The target is adenosylmethionine decarboxylase from a Candidatus Bathyarchaeota archaeon.

Target sequence: MIGVHLIIDGVLHHRVDKEVGIRILTELPALIGMKILAGPLVVEGLPENPGWTGFVIIDKSHIAIHTFHDGNGVCIDVFSCKTFNEEVVSCYLKKHLPLKKVKSQVLERSEK

Starting minibinder sequence: NNMSEEEIEEYIEDVIDEAYEQGYRIEDNARRMLRRGDDPEEVKRQAKQAKKFVKSHAKERIEAALQ

Backbone model:
């Protein structure tokens, strides 16, 4: 097994600012027992695609957040080369994001 | 809020049921991590943290419904 990928798709009650993205990307790695190697970096999308993308690099792993302001959509990827209790991430996100709807999926990543 | 007393009661029961289901998933995930050979202390730390979030979030939802 190369890693575990937690995929979260949701709809927010209201938009969240990039500062919320920075906070989440700063805090989540420690919750899953990983250390930040680079970032977080959060950038605005192009004007025709309003929203922002945030990314943080951890050891052979990453966390990404994409917001879509035109429908209050949010997409979150948590990929780790180590297993983690995905409920830590899910519960944290439910507390720190104004999620209206959320769906998640866990994929085990492997060469087979 | 605009909910009837019975609707509030049902909502609170749903919140509590959801929290129990989250707890079961937390424990199932912890057992999976142990079977894979992860560090038992780190497994325990993550499970405790998830339970803390579940409890805090459920309490907030119940308090908001009773406002």
């Amino acid at each position: 097994m190369i890693g575990v990928h937690l995929i979260i798709d949701g709809v927010l009650h209201h938009r969240v600012d990039k500062e919320v993205g920075i906070r989440i990307l700063t805090e989540l790695p420690a919750l899953i027992g990983m250390k930040i190697l680079a970032g977080p970096l959060v950038v605005e999308g192009l004007p025709e695609n309003p929203g922002w993308t945030g990314f943080v690099i951890i050891d052979k792993s990453h966390i990404a957040i994409h917001t879509f302001h035109d429908g209050n959509g949010v997409c979150i990827d948590v990929f780790s080369c180590k297993t983690f209790n995905e409920e830590v991430v899910s519960c944290y996100l439910k507390k720190h994001l104004p999620l209206k709807k959320v769906k998640s999926q866990v994929l085990e990543r492997s060469e087979k | 809020n605009n909910m009837s007393e019975e609707e509030i009661e049902e909502y609170i029961e749903d919140v509590i049921d959801e929290a129990y289901e989250q707890g079961y998933r937390i424990e199932d995930n912890a057992r999976r991590m142990l079977r894979r050979g992860d560090d038992p202390e780190e497994v325990k730390r993550q499970a405790k943290q998830a339970k803390k979030f579940v409890k805090s979030h459920a309490k907030e939802r119940i308090e908001a419904a009773l406002q």

All structures and effects described here come from comparing predicted complexes, and none is measured.

All told, the Q22K/S56H/H57Y mutant is predicted to bind more weakly than its parent, the starting design. In the parent, S56 and H57 of binder helix 2 respectively hydrogen-bond to target K95 and rest against target K94, while Q22 of helix 1 grazes target E87, C91 and K94. The mutant has no reliable placement on the target. A lost hydrogen bond and added positive charge near target K94 may both contribute.

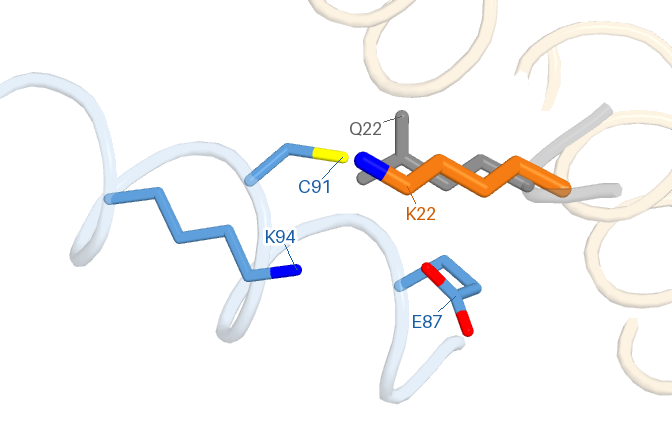
Q22K beside target E87, C91 and K94, with the old side chain in gray, the new one in orange and target residues in blue. The close-ups each come from a single predicted structure, whose polar contacts are dashed; only those that persist from model to model count as bonds in the text.

The M33S/H57Y mutant looks like a step backward in the predictions. M33, in binder helix 1, normally lies against target loop residues T83, F84 and N85, and serine is probably too short and polar to replace it. However, the modelled complex is uncertain, and H57Y also alters the side chain that meets target K94.

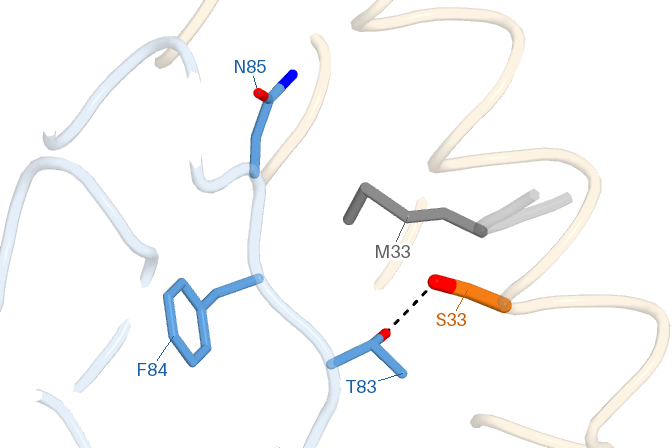
M33S beside target T83, F84 and N85.

I26S/R45A is expected to leave the binder less able to bind. The parent's I26, in helix 1, touches target E87 and makes a backbone hydrogen bond to target N85, while R45, in helix 2, bonds to the target backbone at A30 and L31. No dependable new contacts emerge, but serine offers less nonpolar surface and an alanine side chain cannot donate hydrogen bonds, so both helices may lose their hold.

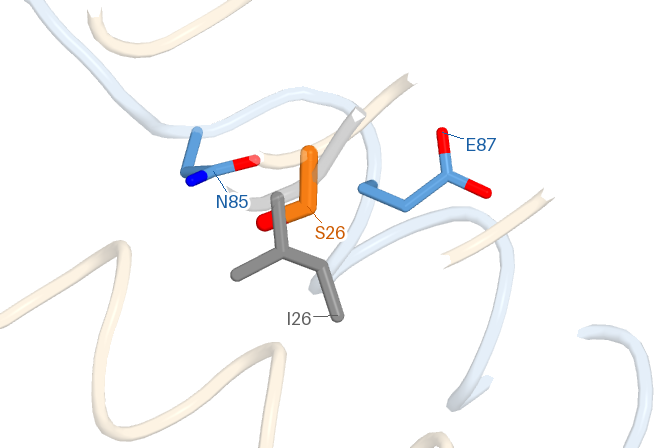
I26S beside target N85 and E87.

Overall, the N29G/M33A/Q46V mutant is computed to bind more weakly. All three parent residues engage target N85: N29 hydrogen-bonds to it, M33 lies against it, and Q46, in helix 2, bonds to its backbone and that of target I32. The replacements are smaller and lack polar side-chain groups, which may explain why no clear binding mode is found.

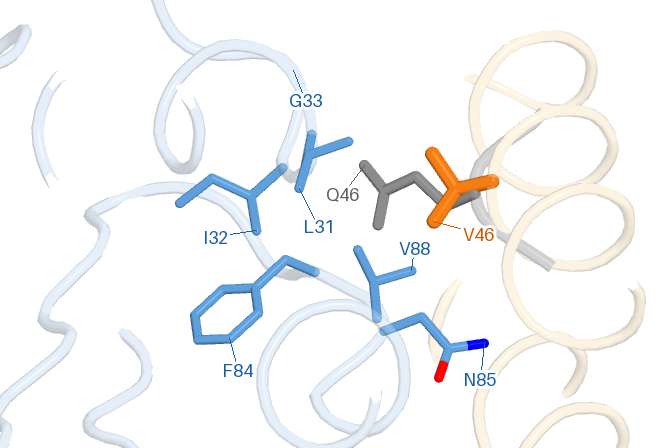
Q46V laid onto the parent's pose, with target L31, I32, G33, F84, N85 and V88.

As modelled, R45Q/H57F appears to be a setback. Glutamine is shorter than the binder's R45 and uncharged, so it may hold the target backbone at A30 and L31 less well. Phenylalanine keeps a ring beside target K94 but gives up histidine's polar nitrogens. The mutant's position is unresolved, and neither mutation can be singled out.

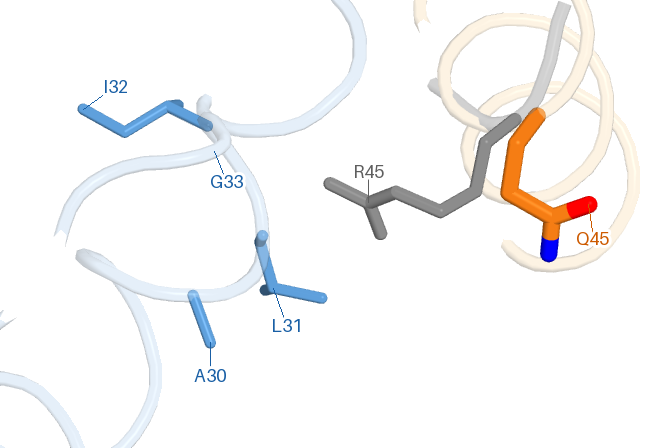
R45Q laid onto the parent's pose, with target A30, L31, I32 and G33.

The N29K/V54A mutant is predicted to be less capable of binding. It removes the binder amide that hydrogen-bonds to target N85 and trims the helix 2 valine that meets target C91. Lysine might seem suited to the nearby target E86 and E87, but there is no trustworthy complex to show such a pairing.

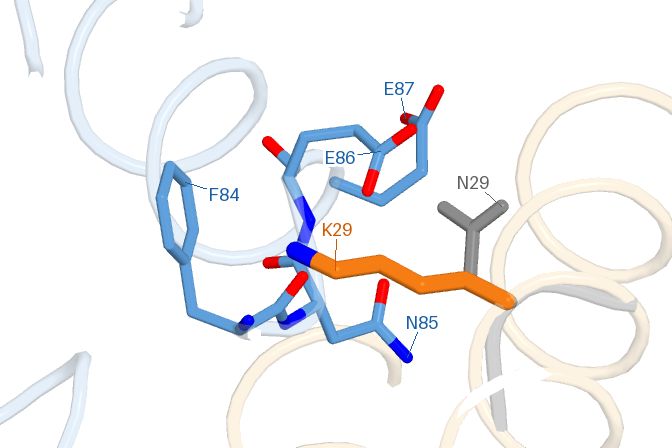
N29K laid onto the parent's pose, with target F84, N85, E86 and E87.

Taken together, Q22R/N29K/F53V weakens predicted binding. The parent's F53, in helix 2, sits among target L31, C91, Y92 and K95, a largely nonpolar surface that valine probably cannot cover. The mutant also replaces the N29 amide bonded to target N85 and puts arginine near target K94. It cannot be placed with confidence, and the starting design remains the parent.

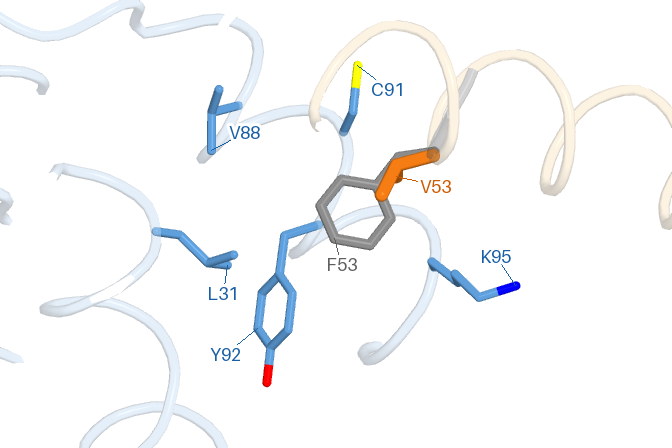
F53V laid onto the parent's pose, with target L31, V88, C91, Y92 and K95.

The N29R/Q49D mutant looks like an improvement in the predictions. Like the asparagine before it, binder R29 hydrogen-bonds to and rests on target N85, but it also reaches target T83, bonds to the backbone of F84 and forms salt bridges with E86 and E87. Its long, positive side chain seems well matched to this acidic site. In helix 2, D49 gives up the contact that Q49 made with target L31.

The binder shifts, so that its Q22 meets target E87, its A50 meets target N85 and its R36 hydrogen-bonds to target T83. Binder R25 moves clear of the like-charged target K94, while binder I26 loses its backbone bond to target N85 and binder R32 its salt bridge to target E86. The contacts point toward R29, although its effect is not isolated. Both mutations pass into the new parent.

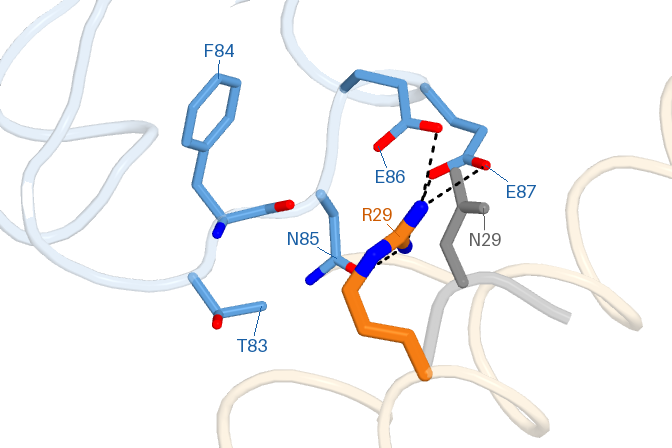
N29R beside target T83, F84, N85, E86 and E87.

Q22D/I26T is expected to leave the binder far less able to bind. Both helix 1 residues lie against target E87 in the parent. Aspartate may repel that glutamate, and threonine offers it less packing surface than isoleucine, although the mutant's structure is too uncertain to confirm either idea.

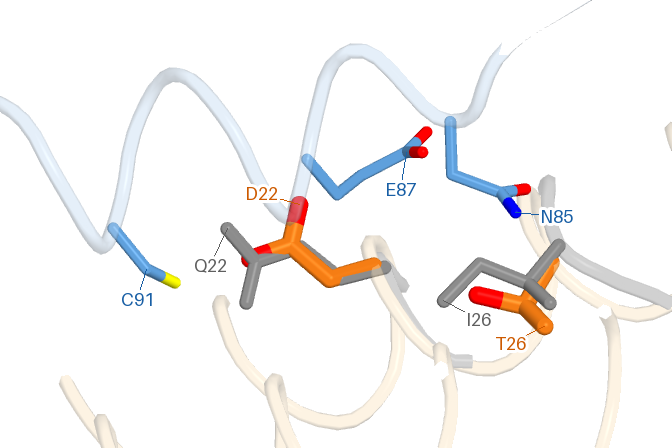
Q22D and I26T laid onto the parent's pose, with target N85, E87 and C91.

All told, R25A/H57L/E60L is predicted to bind much more weakly. The mutations remove the charges behind the salt bridges from binder R25 (helix 1) to target E87 and from binder E60 (helix 2) to target K95. They also replace H57, which in this parent touches target C91. Lost charge complementarity is a plausible reason why no convincing complex forms.

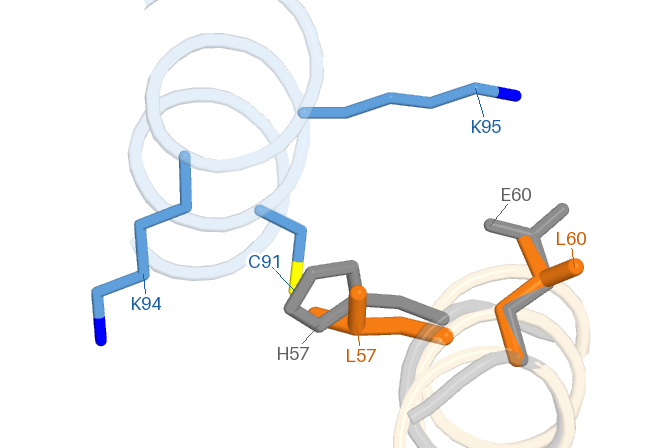
H57L and E60L laid onto the parent's pose, with target C91, K94 and K95.

The G23A/R29E/H57N mutant looks, as computed, like a large step backward. R29E reverses the binder charge facing target E86 and E87, probably turning attraction into repulsion. H57N also removes the ring beside target C91, whereas G23 in helix 1 has no consistent target contact to lose. The mutant's own contacts cannot be assigned.

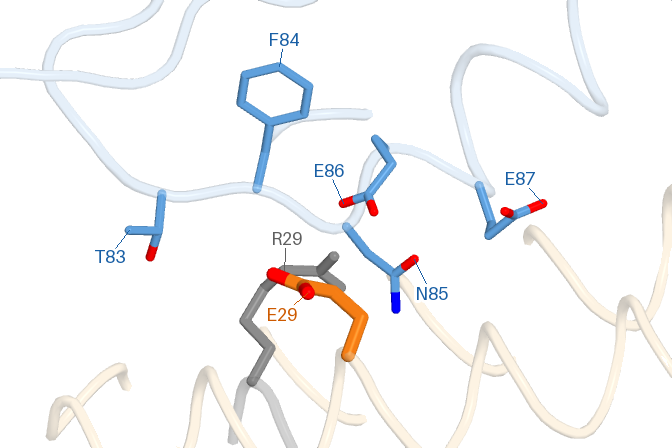
R29E beside target T83, F84, N85, E86 and E87.

Q22T/Q46N is predicted to make the binder much less capable of binding. In the parent, Q22 leans on target E87 and Q46 now hydrogen-bonds to the backbone of target T83. Both replacements remain polar but are shorter, suggesting that reach matters, though no reliable arrangement is available to check this.

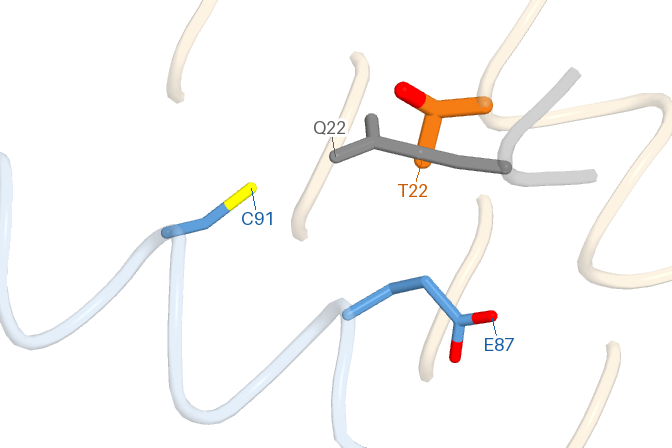
Q22T beside target E87 and C91.

On the whole, the V54A/E60D mutant is computed to bind far more weakly. Binder V54 contacts target E87 in this parent, and binder E60 pairs with target K95. Both side chains shorten while keeping their chemical character, yet the binder no longer finds a well-defined position. The contacts alone do not explain so large a loss.

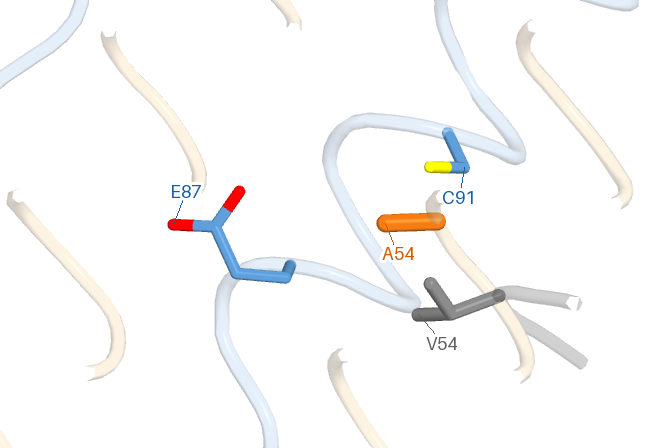
V54A beside target E87 and C91.

In the predictions, Q22R/F53W appears to be a major setback. The parent's F53 nestles among target L31, V88, C91 and Y92, where tryptophan may be too bulky, and Q22 lies on target E87. The mutant's placement is doubtful. Because both substitutions of F53 come with Q22R, a preference for phenylalanine remains an inference.

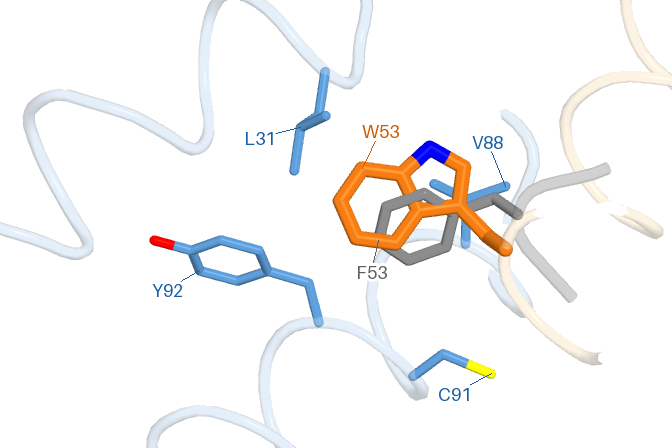
F53W beside target L31, V88, C91 and Y92.

Q22L/V54H/H57Y is expected to leave the binder far less able to engage the target. Binder Q22 and V54 both touch target E87 in the parent, and H57 touches target C91. Larger side chains on successive turns of helix 2 may crowd this target helix, while leucine removes a polar group beside the glutamate. No credible complex is obtained, and the N29R/Q49D parent is retained.

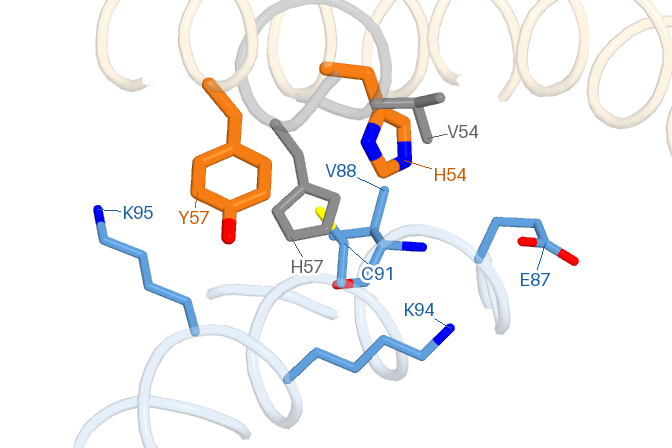
H57Y and V54H beside target E87, V88, C91, K94 and K95.

All told, the A50G/E60D mutant is predicted to bind more strongly. In helix 2, A50 rests on target N85, whereas G50 only brushes target N85 and V88, and D60 preserves the salt bridge to target K95. Binder Q46 gains a backbone hydrogen bond to target N85, while R29 loses its packing there and its bond to the backbone of target F84. Removing a methyl group may let the helix settle differently against the loop, but the mutations are not tested separately. Both are carried forward.

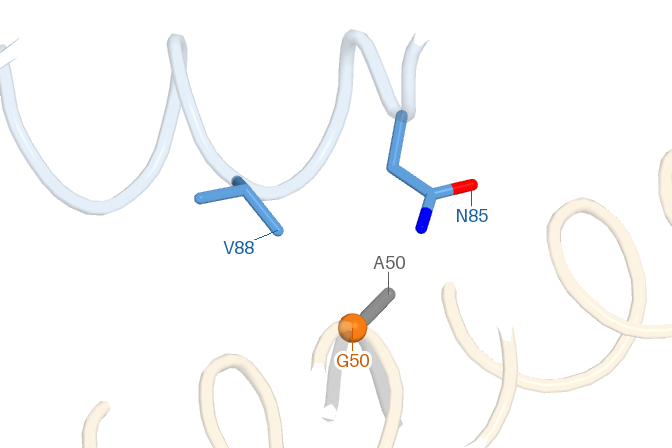
A50G beside target N85 and V88.

The V15A/L34I/V54A mutant looks like a large improvement in predicted binding. Binder positions 15 and 34, in helix 1, make no persistent target contact before or after. V54 lies against target E87 and C91, whereas A54 only skims C91. The binder shifts: its Q22 moves from target E87 to C91, its I26 trades packing on target N85 for a backbone hydrogen bond and gains contact with target V88, and its R29 leaves target T83.

Smaller side chains may allow the helices to reseat. However, V54A also occurs in the weaker N29K/V54A and V54A/E60D predictions, so any benefit it brings seems to depend on context, perhaps G50, A15 or I34. All three mutations are kept.

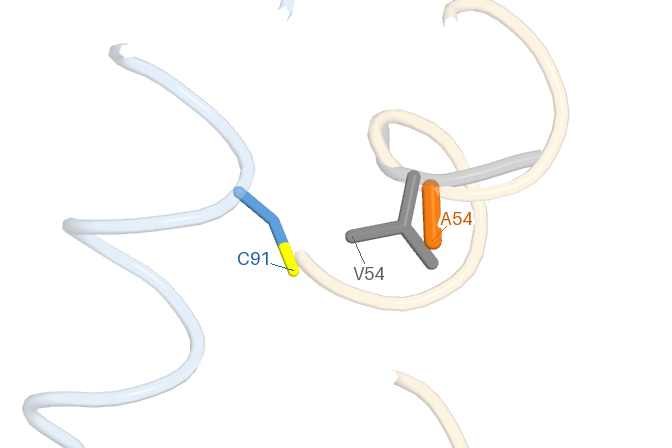
V54A beside target C91, with the old binder laid onto the new pose.

The best design is therefore V15A/N29R/L34I/Q49D/A50G/V54A/E60D, which has a confidently modelled interface and is predicted to bind far better than the starting design.

Final sequence: NNMSEEEIEEYIEDAIDEAYEQGYRIEDRARRMIRRGDDPEEVKRQAKDGKKFAKSHAKDRIEAALQ

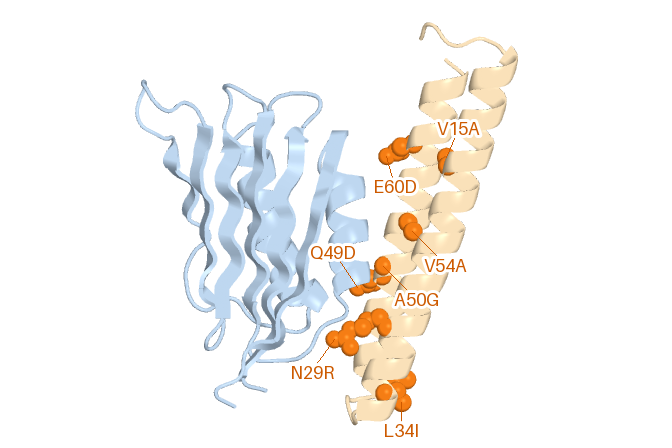
The final complex, with the target in pale blue, the binder in pale orange and side chains that differ from the start as orange spheres.

The predictions favor a binder that complements two oppositely charged regions of the target. Binder R25 and R29 pair with target E87 and E86, while binder E18 and D60 pair with target K94 and K95. At position 29, arginine is the only replacement found in an improved mutant, and the lysine mutants, which carry other changes, suggest that charge alone may not suffice. At position 60, either acidic side chain can make the salt bridge.

The favored design also covers the target's nonpolar surfaces, with binder F53 against target L31, C91 and Y92, binder I26 against target V88 and C91, and binder M33 against target F84. Long polar side chains at binder positions 45 and 46 reach the target backbone, and binder S56 and H57 engage target K94 and K95. Small residues at binder positions 50 and 54 are favored in the final combination, although alanine at 54 is no general remedy.

The predictions argue against acidic residues facing target E86 and E87, removing the salt bridges, shortening the side chains that hold the target's loops, and resizing F53. Every mutant that replaces binder Q22 or H57 also fares worse. Since all mutations are made in groups, these preferences are better supported for combinations than for any single residue.